# Mutating a minibinder against a Pseudomonas choline-binding protein

The target is the choline ABC transporter substrate-binding protein from Pseudomonas.

Target sequence: MKLSITTAACAALLTFASGTWAAEPAACQTVRMGAVNWTDVVASSAVAQALLDGLGYKVKQTSASQQIILAGMAEKRLDVFLGYWQPTMQAVAQPYLDKQQIEVISPATLGDAQSTYAVPAYASEGGLKTFADIARFRDKLNNRIYLIEPGSGANRITAQMIADNTFGLQGFQAVESSEAGMLTAVKRAIKREQWVVFAGWKPHPMNLQIDMKYLSGSDGVFGPDEGAATVSIMTAAGYQQQCANVATLLHNLRFNSLQVSQVMAPILERKPPLDAARAWLKAHPEQVSAWLAGVTRFDGQPADAAQLALK

Starting binder: MDKEEREFYQKMFNQLLQEFLRKLENVKDSGEDSGERTEEVFQQFMKDLEAVFQFMFEEYKEEQ

Predicted complex (target, then binder):
């Protein structure tokens, strides 16, 4: 019965219009999304979930470390991950990419990202502009570099540089905490006009809240220039062909740094991520319409930005 | 579950344990005695462990 209906519908639609829509396969209704507990990934994942929920999908998020997320995609236990930061995650991802177990959507979801060390603007004006400058100012820095959770990309990179004496950093202390803990310490240092080197990234509200400058000259330890980075969506191998409607949405899903930062701000103030995303989407109907281009609801009916259940 | 899949999950569990123990040592080496930092390390380990078990559970269901 379903096969007969589908066959007749496809034949009729091909007679009147090319590009006729077919029902999404039943297996595609559940979207298994991996998420790391970084506020930018939490924010972008919440936006994607709010859109998919409104289109009649059911998103199941699995919160785990990046290593577990990538392994889960390779084993086809997760479908989508919105937080592939390059270059910082390249080494962990490369084995899966080489075996074609994970696919990266091109172009990047976010092409104007940054991730490297940052300093207050006054320290930059005082001559701390590059990685090579850090050791020269070790006394002003009290031999400390402020970071986030142990095991994060920036923390691992820092630990290796200290161990290898890269840029003369032997003897420095990696001060590990959390995203919130690091930013609190940085803001206190700034109030006291102290010099501090910390993990900076964009998109993030810190770039609006702190008068900060990114360091250059990391010699491939971070991205080129001042930590140029991209954030891309990864999918399990074959997912984009199997679930073409979801894949179309994922290909349309392009952010700029300001948009992600706007969703992140209420999340950092402990608003539920999905509520922050829905509020943002309600405030940006033209963006929603652009992201829904060529996308249907799960049942194959036309998507309508005004009809999206963002309530 | 075949031998390759069993070895995959065994490797994942071993890597999780090694990373967990390394993170616990980093809390001690920082010189900070913070219950919050220790709790965060345990909570992350439990989340990762739960994710791996969920992947295994779904695979066993599919083999039925």
């Amino acid at each position: 019965m379903k096969l007969s209906i589908t066959t007749a519908a496809c034949a009729a639609l091909l007679t009147f219009a090319s590009g006729t829509w077919a029902a999404e396969p039943a297996a595609c209704q559940t979207v298994r999304m991996g998420a790391v507990n970084w506020t930018d990934v939490v924010a972008s994942s919440a936006v994607a979930q709010a859109l998919l929920d409104g289109l009649g999908y059911k998103v199941k998020q699995t919160s785990a470390s990046q290593q577990i997320i990538l392994a889960g995609m390779a084993e086809k236990r997760l479908d989508v991950f919105l937080g592939y930061w390059q270059p910082t995650m390249q080494a962990v991802a490369q084995p899966y990419l080489d075996k074609q177990q994970i696919e990266v959507i091109s172009p990047a979801t976010l092409g104007d990202a940054q991730s490297t060390y940052a300093v207050p603007a006054y320290a930059s004006e005082g001559g701390l502009k590059t990685f090579a400058d850090i050791a020269r100012f070790r006394d002003k820095l009290n031999n400390r570099i402020y970071l986030i959770e142990p095991g994060s990309g920036a923390n691992r990179i820092t630990a290796q540089m200290i161990a290898d004496n890269t840029f003369g950093l032997q003897g420095f202390q990696a001060v590990e905490s959390s995203e919130a803990g690091m930013l609190t310490a940085v803001k206190r240092a700034i109030k006291r006009e102290q010099w501090v080197v910390f993990a900076g990234w964009k998109p993030h509200p810190m770039n609006l809240q702190i008068d900060m400058k990114y360091l250059s000259g990391s010699d491939g330890v971070f991205g080129p220039d001042e930590g140029a980075a991209t954030v891309s969506i990864m999918t399990a191998a074959g997912y984009q062909q199997q679930c073409a409607n979801v894949a179309t949405l994922l290909h349309n899903l392009r952010f700029n740094s300001l948009q992600v930062s706007q969703v992140m701000a209420p999340i950092l103030e402990r608003k539920p991520p999905l509520d922050a995303a829905r509020a943002w989407l309600k405030a940006h109907p033209e963006q929603v319409s652009a992201w829904l281009a060529g996308v249907t609801r799960f049942d194959g009916q036309p998507a309508d930005a005004a009809q999206l259940a963002l309530k | 579950m075949d031998k390759e899949e069993r070895e995959f999950y065994q490797k994942m569990f071993n890597q999780l344990l090694q990373e967990f123990l390394r993170k616990l040592e980093n809390v001690k080496d920082s010189g900070e005695d913070s219950g919050e930092r220790t709790e965060e390390v345990f909570q992350q380990f439990m989340k990762d462990l739960e994710a791996v078990f969920q992947f295994m559970f779904e695979e066993y269901k599919e083999e039925q």

Every structure and binding outcome here comes from computation, not experiment.

1. What does V52L+F55Q do in the binder's second helix? It gives a large predicted loss, so the start remains the parent sequence. Val52 and Phe55 both rest against target Ile68, and the ring also reaches Gly72, Arg77 and Leu78. The mutant cannot be placed reliably, perhaps because glutamine covers this largely nonpolar patch poorly or leucine crowds it.

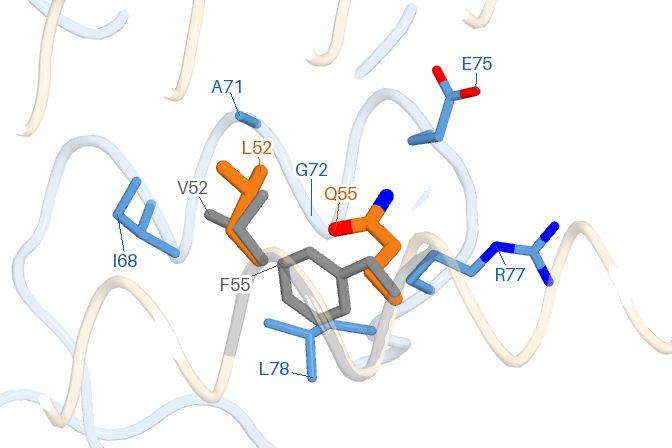
V52L+F55Q overlaid on the earlier pose near Ile68 and Leu78, with old side chains gray, new ones orange and target residues blue. The close-ups each come from a single predicted structure, whose polar contacts are dashed; the description keeps to bonds found in a majority of the models.

2. How does L16I+K47E, one mutation in each helix, fare? It comes out ahead in the prediction and becomes the parent sequence. Ile16 keeps leucine's contact with target Ile68. Lys47 only grazes target Ser63, whereas Glu47 hydrogen-bonds to target Asn37. That bond may explain the gain, though neither mutation is tested alone.

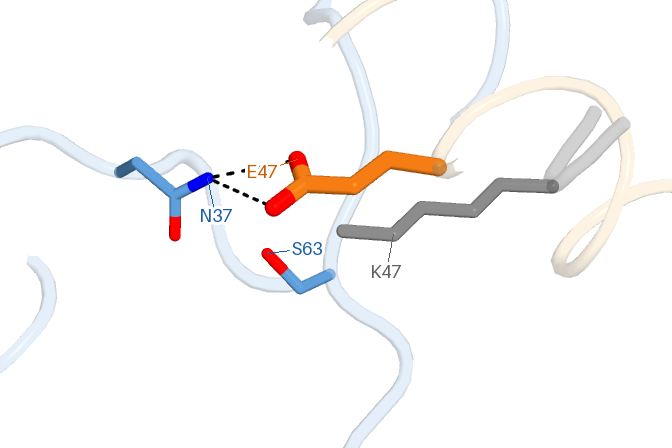
K47E beside target Asn37 and Ser63.

3. What follows from E32V in the binder's loop? This mutant is expected to be a stronger binder and is carried forward. A salt bridge to target Arg192 gives way to valine packing against target Arg144 and Val175. Binder Glu36 loses its own salt bridge, but binder Asn26 gains hydrogen bonds to the target backbone at Ala174 and Glu176. A small nonpolar group seems to seat the loop against these strands.

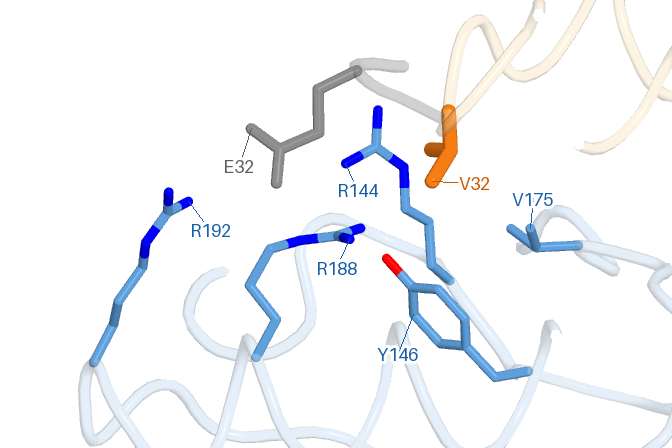
E32V among target Arg144, Val175 and Arg192.

4. What is the effect of R22F+S30L in the first helix? It is predicted to impair binding greatly and is dropped. Phenylalanine cannot replace Arg22's salt bridge to target Glu176. Leu30 leans on that glutamate, but Ser30's backbone hydrogen bond to target Arg144 disappears, as do binder Asn26's bonds. Nonpolar bulk appears a poor substitute for this polar network.

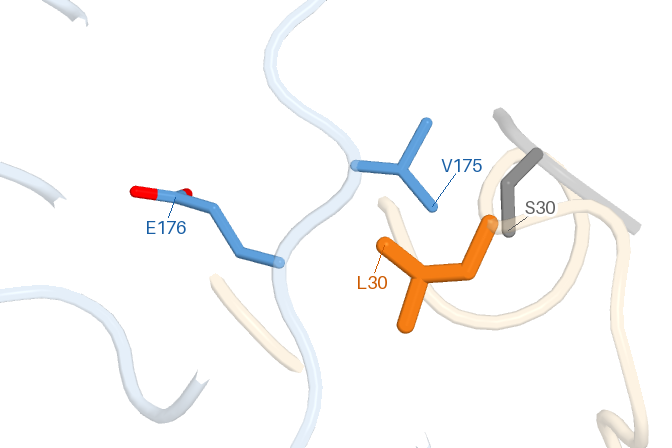
S30L near target Val175 and Glu176, with the old binder overlaid on the new pose.

5. Does E5N, early in the first helix, matter? Predicted binding is about the same, and the parent sequence stays. Glu5 only brushes target Arg77 and Asn5 makes no lasting contact, suggesting a peripheral position.

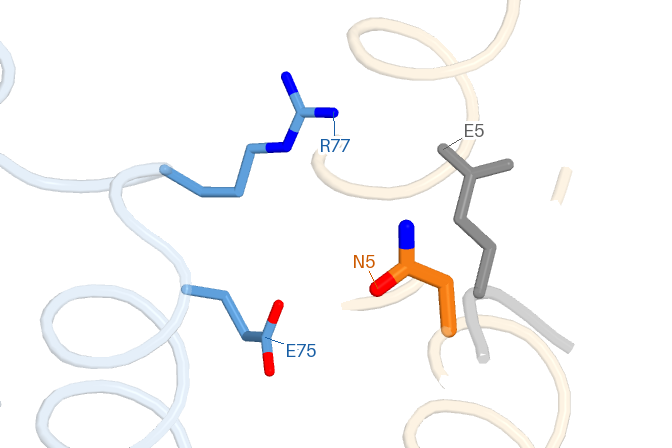
E5N near target Glu75 and Arg77.

6. How does the first helix respond to M12A+R22I? The mutant falls far behind in the prediction. Met12 lies against target Ile68 and Ala71, while alanine scarcely reaches Ile68. Ile22 gives up the salt bridge to target Glu176. Lost packing, lost charge pairing or both could be responsible.

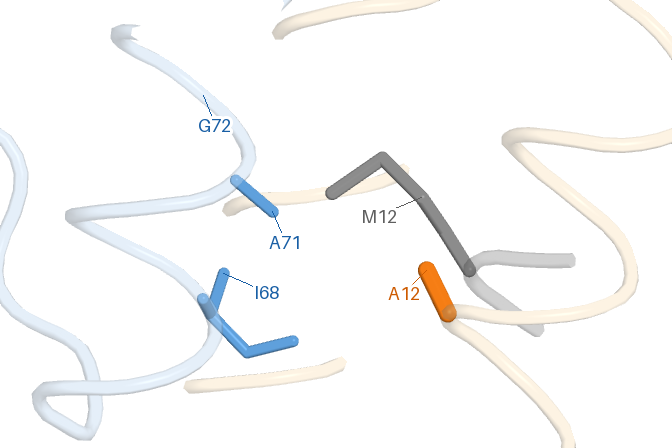
M12A beside target Ile68 and Ala71.

7. What about I16Y+E19R in the same helix? The predicted loss is large. In the parent sequence, Ile16 sits against target Ile68, and Glu19 skims target Gln67 and Pro150. The mutant has no dependable placement, so crowding by tyrosine and an unfavorable charge reversal are only possibilities.

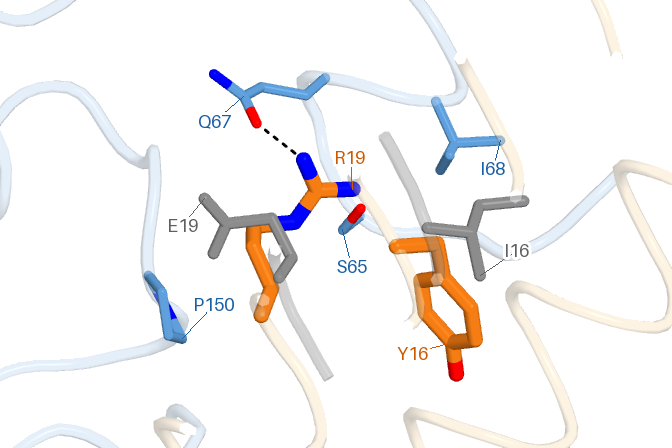
I16Y+E19R near target Gln67, Ile68 and Pro150.

8. What happens when E59R reverses a charge in the second helix? The mutant is expected to be a weaker binder and is set aside. Glu59 forms a salt bridge with target Arg77. Arg59 still touches that residue but puts two positive charges together. Repulsion probably outweighs the bridge that binder Glu62 now makes to it.

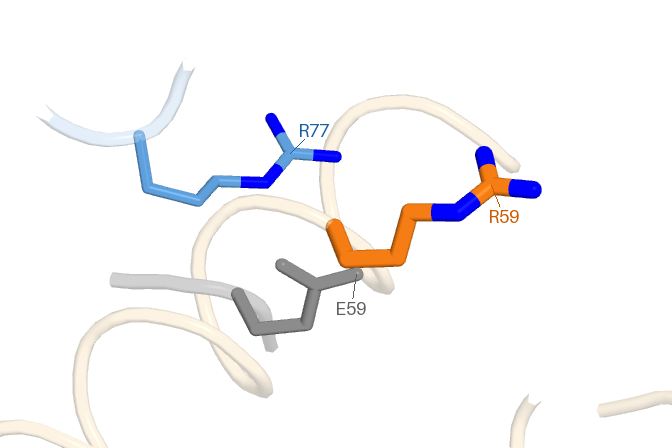
E59R beside target Arg77.

9. Where does M12D+R37V, spanning both helices, land? It comes out far behind in the prediction, without a convincing binding arrangement. Aspartate puts charge where Met12 covers nonpolar target Ile68 and Ala71. Valine lacks the reach and polar tip of Arg37, which lies along target Val175 and Ser177 and bonds to the Glu176 backbone. Either change could be costly.

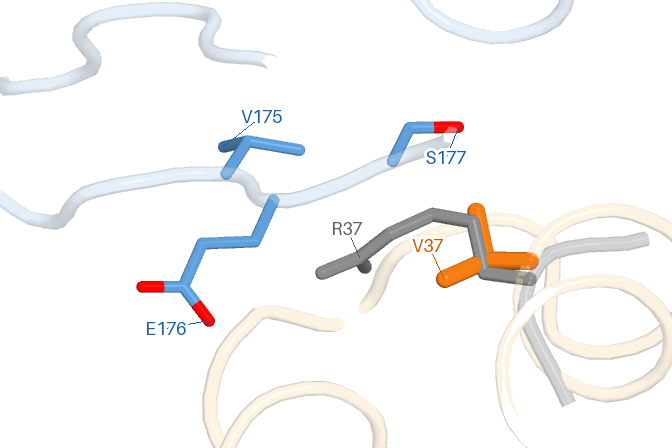
R37V overlaid on the earlier pose, near target Val175, Glu176 and Ser177.

10. How does E19R+A51I compare with the parent sequence? It is predicted to impair binding severely, and its position on the target is uncertain. Ala51, in the second helix, lightly touches target Thr62, Ser63, Ala64 and Ile68, so isoleucine may not fit. E19R also appears in mutant 7, however, and could contribute to both losses.

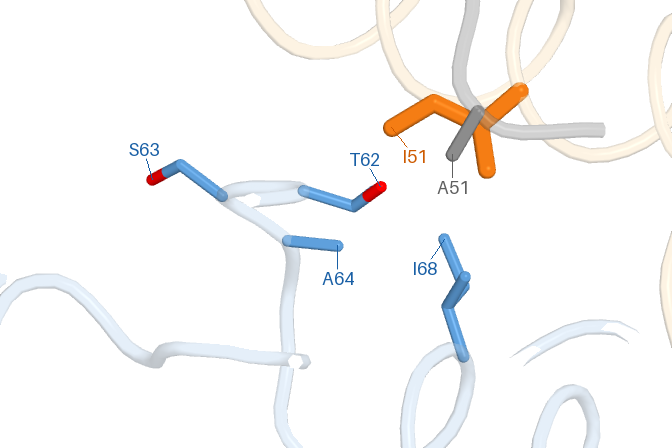
A51I beside target Thr62, Ser63, Ala64 and Ile68.

11. What comes of R22M+E47K, which restores the original Lys47? The result is a large predicted loss. Met22 forfeits the salt bridge to target Glu176, and Lys47 merely grazes target Ser63, where Glu47 hydrogen-bonds in the parent sequence. Binder Asn26 also loses its bonds, so the cost may be spread over several polar contacts.

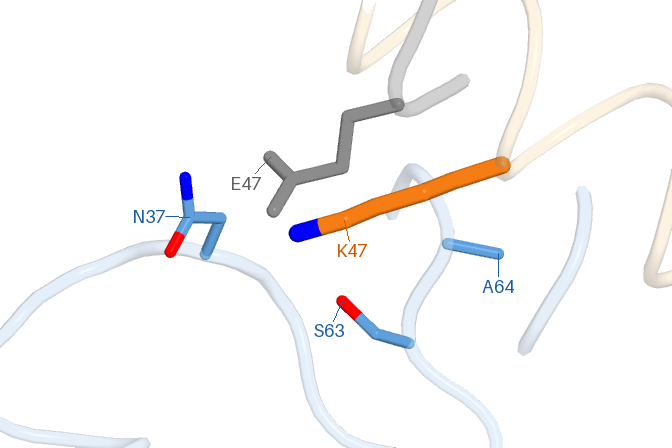
E47K near target Asn37 and Ser63.

12. And V32E+A51M, in the loop and second helix? This mutant is expected to be a much weaker binder, and no reliable complex emerges. It undoes the favorable mutation of mutant 3, removing the valine that meets target Arg144 and Val175. Methionine may also overfill the space around binder position 51.

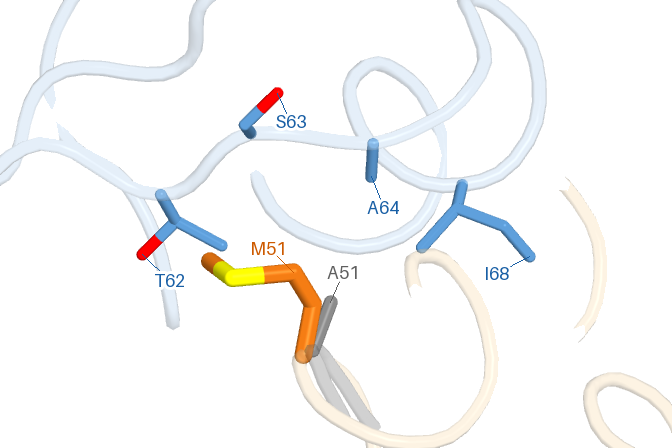
A51M overlaid on the earlier pose, near target Thr62, Ala64 and Ile68.

13. What does E40P do within the second helix? It comes out behind in the prediction. Glu40 hydrogen-bonds to target Ser177 and Ser178, including the latter's backbone. Proline keeps only the packing against Ser178. The missing bonds, and perhaps proline's strain on the helix, plausibly explain the loss.

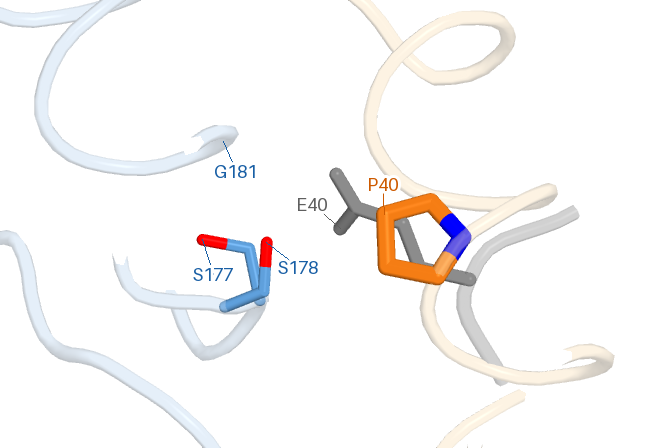
E40P beside target Ser177 and Ser178.

14. How does F8W+D48K, one mutation per helix, turn out? Predicted binding drops sharply, leaving no trustworthy placement. Phe8 rests on target Glu75, while Asp48 hydrogen-bonds to the side chain and backbone of target Ser65. Lysine cannot accept hydrogen bonds as aspartate does, and tryptophan may be too large.

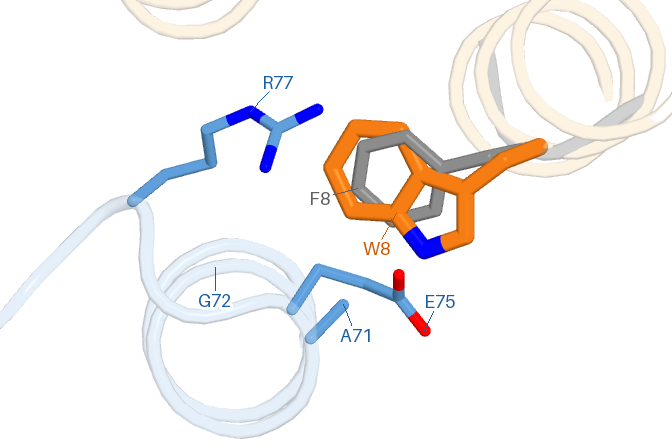
F8W overlaid on the earlier pose, near target Ala71 and Glu75.

15. What results from S30G+R37Q, on either side of the loop? It brings a large predicted loss. Gly30 retains the backbone bond to target Arg144, but Gln37 loses arginine's bond to target Glu176 and only skims Val175 and Ser177. This points toward position 37, though glycine could also loosen the first helix.

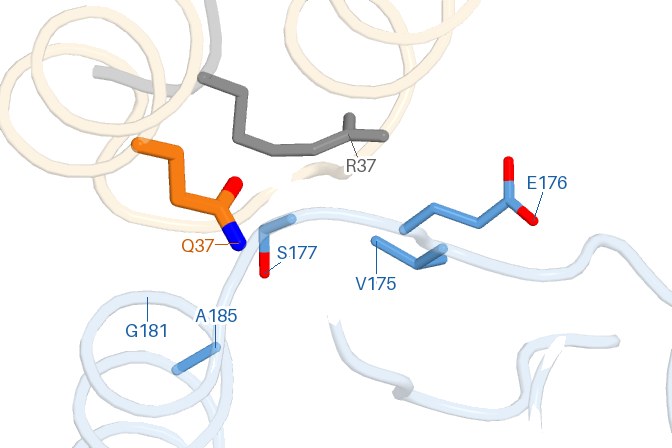
R37Q near target Val175, Glu176 and Ser177.

16. How does Q15W+K23R in the first helix fare? It is predicted to improve binding, and both mutations are kept. Gln15 has no lasting contact, whereas Trp15 spreads across target Ser65, Gln67 and Ile68. Arg23 lies against target Pro150 just as lysine does, and binder Gln44 gains a hydrogen bond to target Ser65. The broad ring is the likelier contributor, although it is not tested alone.

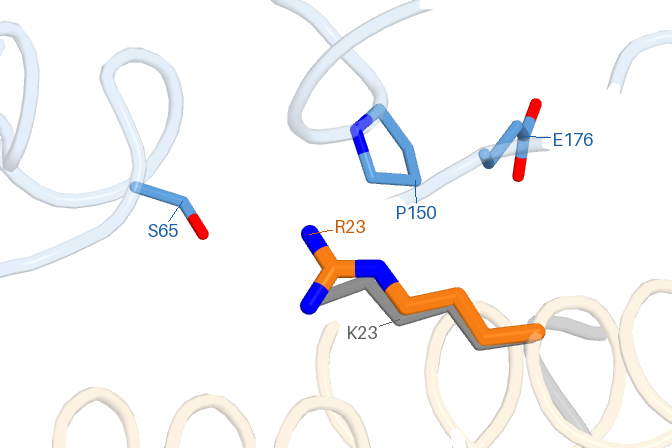
K23R with target Ser65, Pro150 and Glu176.

Mutant 16 is the best design overall. It carries Q15W+L16I+K23R+E32V+K47E and is expected to be a much stronger binder than the start, with a confidently modelled interface.

Final binder: MDKEEREFYQKMFNWILQEFLRRLENVKDSGVDSGERTEEVFQQFMEDLEAVFQFMFEEYKEEQ

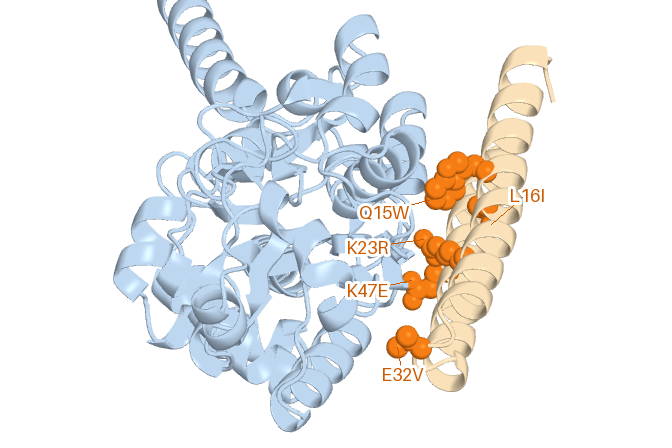
The whole final complex, with the target pale blue, the binder pale orange and side chains that differ from the start as orange spheres.

What does this target want from a binder? The predictions favor nonpolar cover for the target helix around Ile68 and Ala71, supplied by binder Phe8, Met12, Trp15, Ile16, Val52 and Phe55. They also favor a small hydrophobic residue at binder position 32, against target Arg144 and Val175.

Around that packing, they favor matched polar partners. Binder Arg22 pairs with target Glu176, and binder Glu59 with target Arg77. Binder Asn26 and Arg37 bond to the target backbone at Glu176, while the acidic Glu40, Glu47 and Asp48 bond to target serines.

Single mutations argue against a positive charge at binder position 59 and proline at 40. With less certainty, because the mutations come in pairs, the predictions also disfavor replacing Arg22 or Arg37, shortening Met12, enlarging Ala51, making position 55 polar, or putting a positive charge at 19 or 48.